The target is a response regulator receiver protein from Calditrichota, possibly a single domain of it: MASILFVDDDTQTLILAKLFMEKEGFIVHGCGDTQKARKVLEKNKIDLIITDVGLPGENGLQFYDWLQTQEAYKNIPVLFVSAHAVGFDEHLTKHRDRFIAKPLFFPDLISRLKKELNL

The starting design is a 90-residue minibinder: DDEDDFDFIEEIVEDDEDDDDVKDDNEDDVFVFLRVLKRGIKRYEKWAKRRLKRGKHGSPEERRKLIKFIRELEEILRELDKEIEEHADD

The site on the target combines a helical face (Q12, I15, L16, L19, F20) with a neighbouring stretch from P103 to P107, which includes F105 and F106. It is largely hydrophobic, with charges at K23 and D108. The starting binder covers it with helices 2 and 3. Every gain, loss or tie below is a computed estimate rather than a measurement, and the structures are computed too. Each round edits the best design so far, called the parent.

## Round 1: I12V + W47F

I12V + W47F comes out behind in the prediction. In the parent, I12 on helix 1 only grazes target I15, while W47 on helix 2 lies against target P103 and F105. The variant cannot be placed reliably on the target, and this round alone cannot separate the two edits.

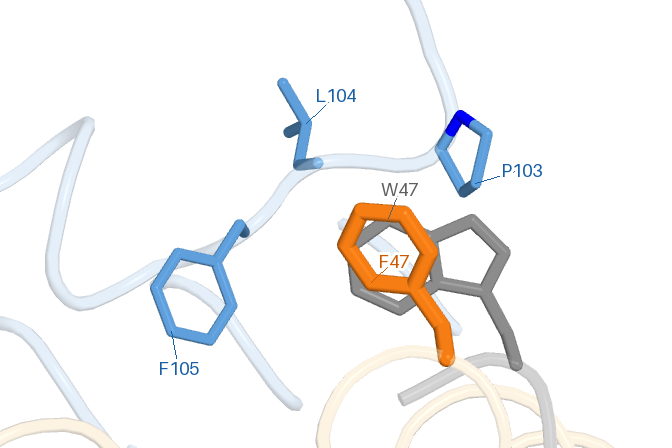
W47F beside target P103, L104 and F105, with the old side chain in gray, the new one in orange and target residues in blue. The close-ups each come from a single predicted structure, whose polar contacts are dashed; the text counts only contacts that most of the models share.

## Round 2: I12L + R51Y

Predicted affinity is lower with I12L + R51Y. The parent's R51, on helix 2, touches target F105 and forms a salt bridge with target D108. Tyrosine is uncharged and much less flexible, but with two edits and no dependable pose, the cause stays open.

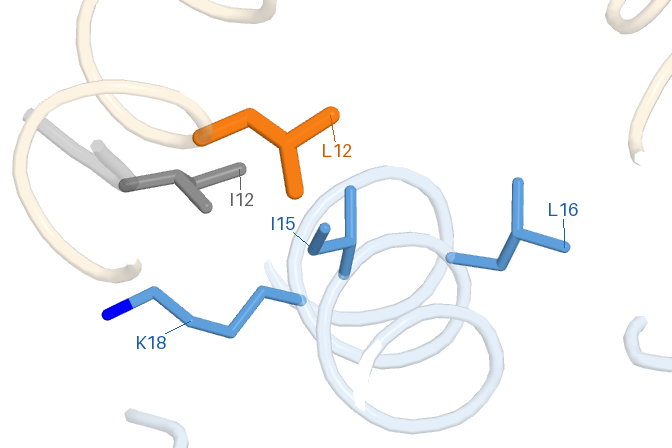
I12L, with the variant overlaid on the parent's pose, near target I15, L16 and K18.

## Round 3: W47M

W47M is expected to reduce affinity. Methionine keeps the position hydrophobic, yet no convincing binding mode emerges. Proline and phenylalanine both pack well against aromatic rings, so target P103 and F105 probably suit the broad indole better than a thin, flexible chain.

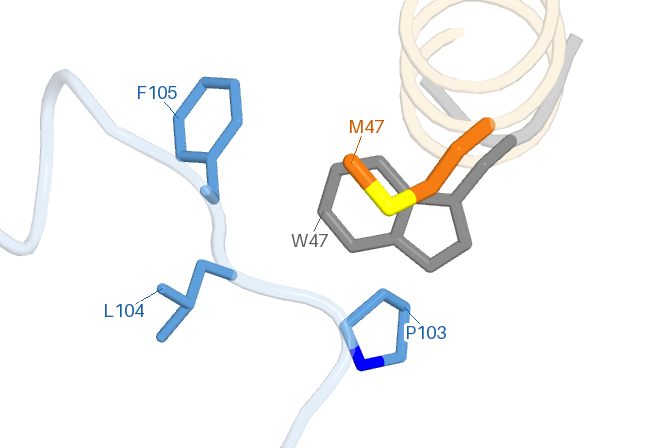
W47M next to target P103, L104 and F105.

## Round 4: I41Y + K65F

I41Y + K65F is far inferior by the score. The parent's I41 (helix 2) rests on target L16, and its K65 (helix 3) lies along target F105 while pairing with target D108. Crowding by the tyrosine or loss of the lysine's charge could be responsible, but the variant's placement is too uncertain to tell.

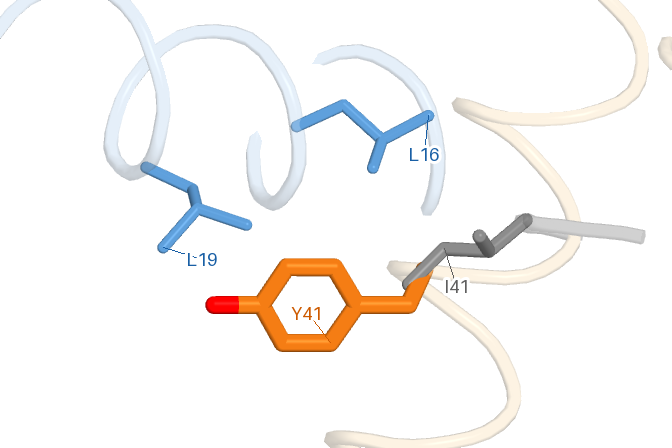
I41Y, superimposed on the parent's pose, with target L16 and L19.

## Round 5: W47F

W47F alone is predicted to be harmful. The well-defined pose is lost again, so this edit could account for round 1 without I12V. An aromatic ring is apparently not enough against target P103 and F105, and tryptophan's size likely matters too.

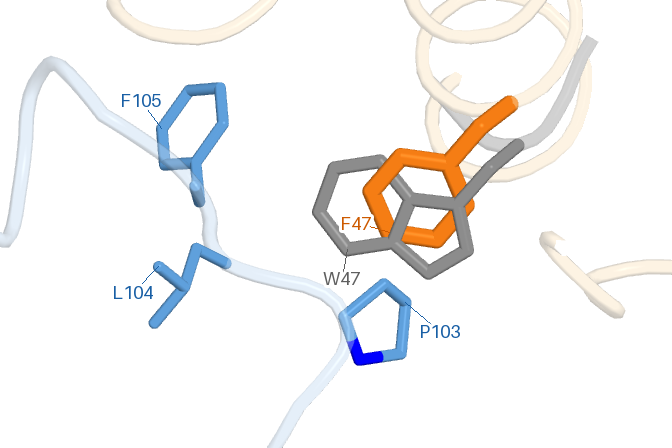
W47F with target P103, L104 and F105.

## Round 6: R51K

R51K leaves predicted affinity about the same. The lysine keeps neither the arginine's contact with target F105 nor its salt bridge to target D108, which suggests that those interactions contribute little. The edit is not kept.

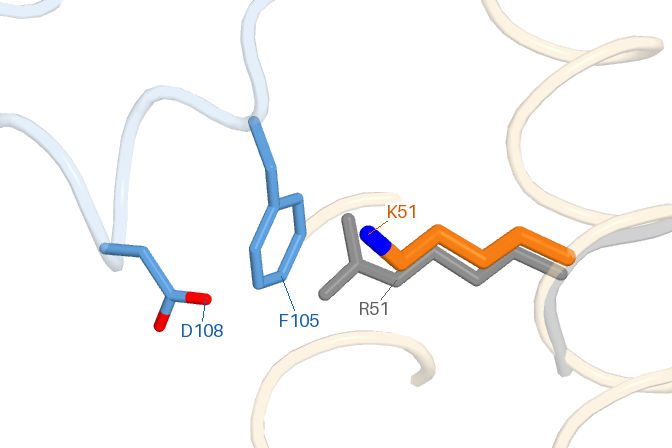
R51K near target F105 and D108.

## Round 7: I12V + R51K

I12V + R51K is predicted to be harmless. The binder shifts, and neither new side chain holds a consistent contact, so I12's light touch on target I15 looks dispensable as well. The starting design remains the parent.

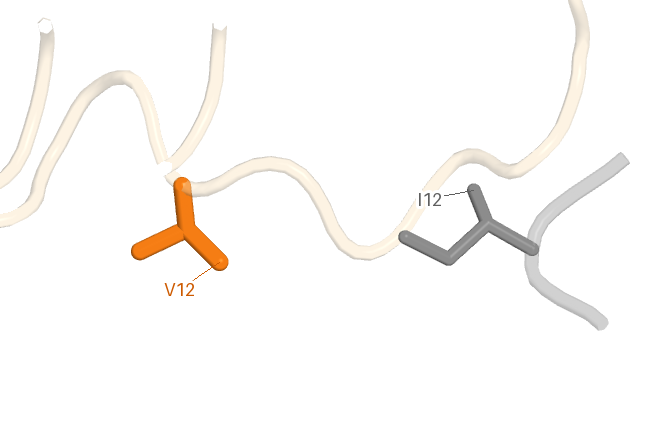
I12V, with the old binder overlaid on the new pose and no target residue near enough to draw.

## Round 8: V36N

V36N comes out ahead in the prediction and becomes the parent. This helix 2 position makes a backbone hydrogen bond to target Q12 both before and after, so its own contacts do not explain the gain. Elsewhere, binder D5, F33 and L37 pick up target L19, T11 and Q12 respectively, perhaps because the binder settles a little differently.

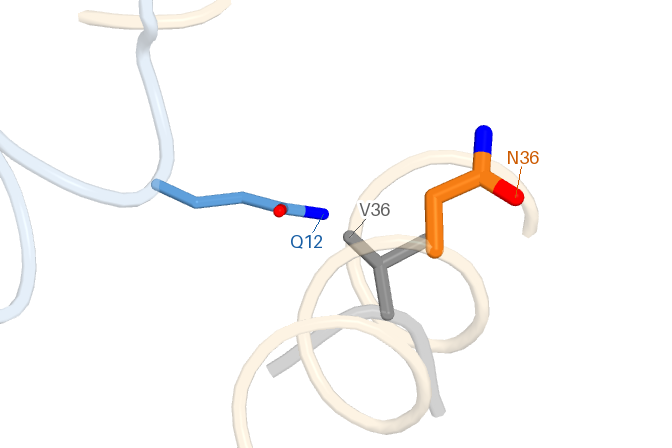
V36N beside target Q12.

## Round 9: L73Y

Predicted affinity is far lower with L73Y. The leucine, on helix 3, sits against target F20, whereas the tyrosine variant has no trustworthy pose. A plausible reading is that the space cannot take a larger, rigid ring or satisfy its hydroxyl.

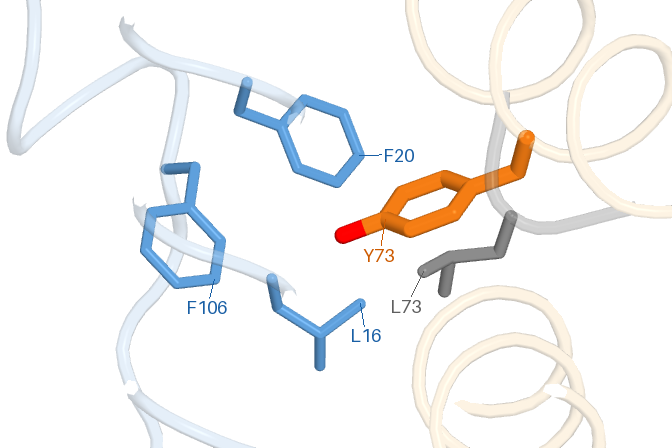
L73Y among target L16, F20 and F106.

## Round 10: L37F

L37F is expected to enhance affinity and is carried forward. Leucine at this helix 2 position touches target Q12 and I15, and phenylalanine keeps both while reaching target L16. Wider coverage of this mostly hydrophobic face seems to outweigh the lost contact between binder D5 and target L19.

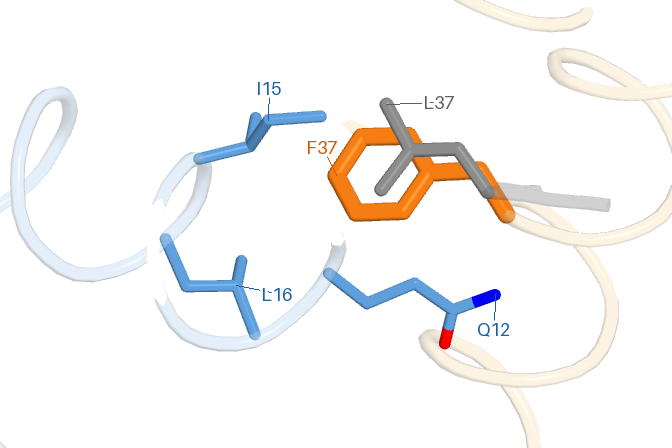
L37F against target Q12, I15 and L16.

## Round 11: G40L + E72D

G40L + E72D is superior by the score, and both edits join the parent. On helix 2, leucine lies against target Q12, which glycine hardly reached. On helix 3, the shorter aspartate keeps glutamate's contact with target F20 and adds a salt bridge to target K23.

The pose also moves. Binder F8, I9 and F37 gain target P103, A83 and L19 respectively, while binder F33 leaves target T11 and binder I41 leaves target L16. Added packing, the charge pair and the involvement of helix 1 may all help, but neither edit can be credited alone.

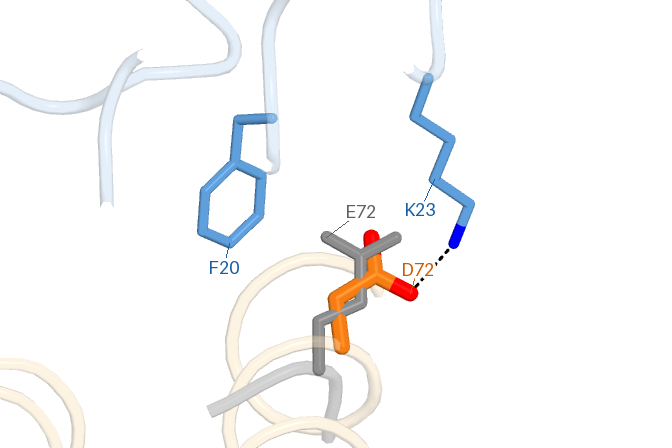
E72D with target F20 and K23.

## Round 12: W47F

On this parent, W47F comes out far behind in the prediction. Phenylalanine still touches target F105 but loses target P103. Binder F8 also loses that proline, binder I9 moves from target A83 to I15, and binder K65 comes off target F105. New contacts with target L16 and L19 do not compensate. As in rounds 3 and 5, the likely lesson is that spanning target P103 and F105 takes the full indole.

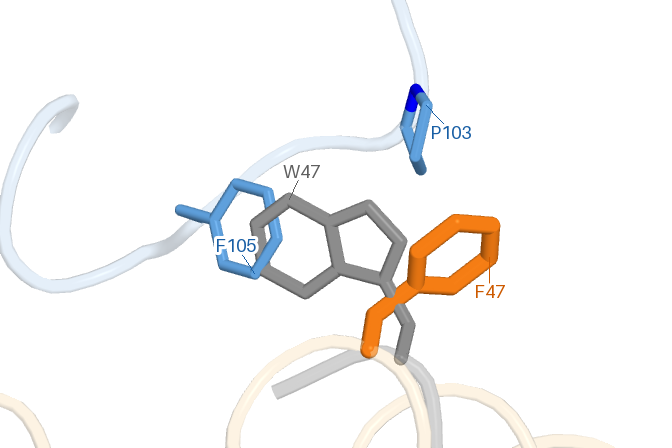
W47F beside target P103 and F105.

## Round 13: F8V + F37V

F8V + F37V is predicted to be very harmful. V8 no longer reaches target P103, and V37 merely brushes target Q12 and I15, where the ring covered those plus L16 and L19. Binder L40 and I41 gain target L16, and binder E75 pairs with target K23, but that does not recover the loss. Valine is probably too short at one or both positions.

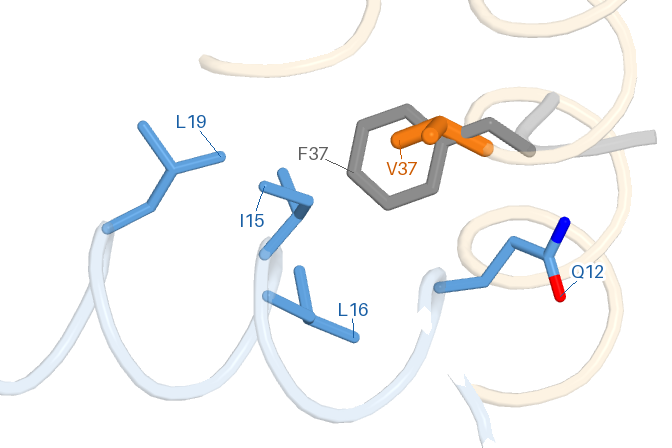
F37V facing target Q12, I15, L16 and L19.

## Round 14: R51K

R51K is about level with this parent by the score and is not adopted. Neither arginine nor lysine has a lasting target contact here, which fits a neutral result for a swap that preserves charge.

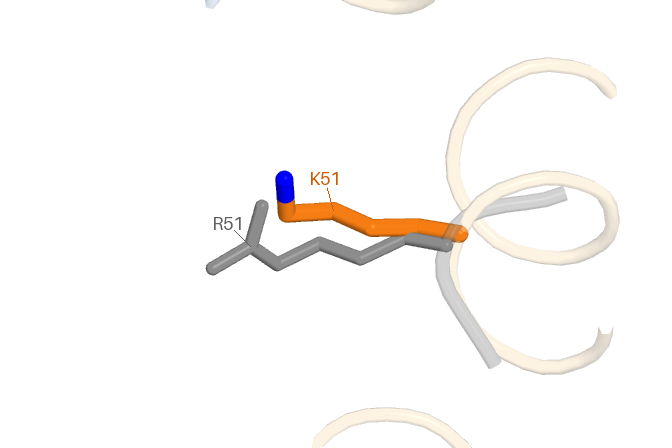
R51K, with no target residue close enough to show.

## Round 15: E62M + F69L

E62M + F69L, both on helix 3, is expected to reduce affinity sharply. Methionine removes a negative charge near target D108 and touches target F105, which looks favorable on paper. Leucine keeps target F20, F105 and P107 but loses F106. The binder also repositions: its Y44 gains contacts, while its F37 leaves target Q12 and its D72 leaves target F20. Removing a ring from this aromatic cluster is the more plausible cause, though neither edit is tested alone.

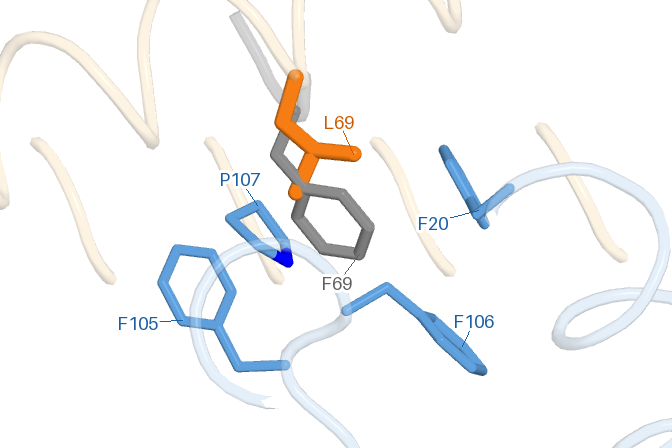
F69L among target F20, F105, F106 and P107.

## Round 16: L66I

Predicted affinity is essentially unchanged with L66I, so the parent stays. Both isomers contact target F105 from helix 3, and an added contact between binder W47 and target L104 brings no clear benefit.

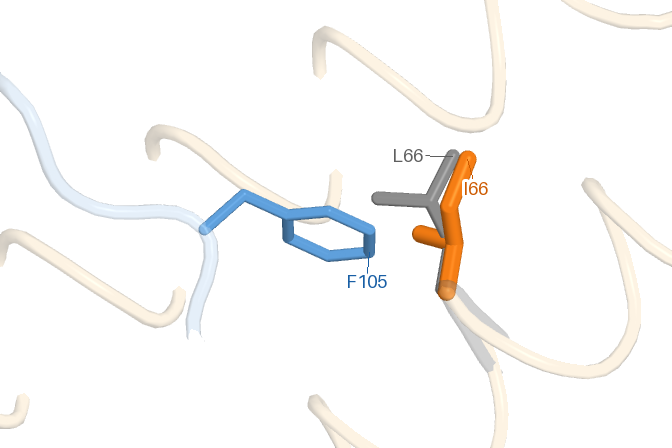
L66I next to target F105.

## What the predictions favor

The best design is the one from round 11, carrying V36N + L37F + G40L + E72D. It comes out far ahead of the start in the prediction, with a confidently modelled interface: DDEDDFDFIEEIVEDDEDDDDVKDDNEDDVFVFLRNFKRLIKRYEKWAKRRLKRGKHGSPEERRKLIKFIRDLEEILRELDKEIEEHADD

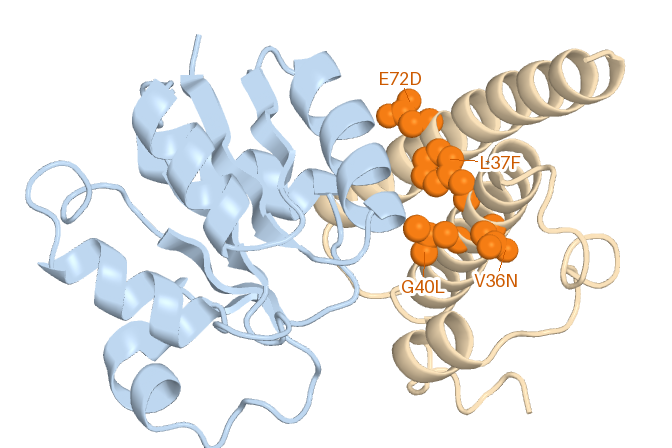
The whole final complex, with the target in pale blue, the binder in pale orange and side chains changed from the start as orange spheres.

The predictions favor large aromatics at specific binder positions: F37 across the target helix from Q12 to L19, W47 over target P103 and F105, and probably F69 among target F20, F105, F106 and P107. Binder Y44, never edited, touches target L16 and F106 and hydrogen bonds to the backbone of target L104. Binder F8 adds a further ring against target P103.

Around these, the favored binder has asparagine at 36 and aliphatic side chains at 40, 66, 73 and 76. Its charges complement the target's in two places, K65 with target D108 and D72 with target K23, although the evidence for these and for L40 comes from paired edits. Conservative swaps at binder positions 12, 51 and 66 appear to be tolerated without offering a gain.

The predictions argue against a smaller side chain at binder position 47 and against tyrosine at 73. They also disfavor F8V + F37V, I41Y + K65F and E62M + F69L as pairs. Extra bulk appears to pay only where there is target surface within reach and room to fit.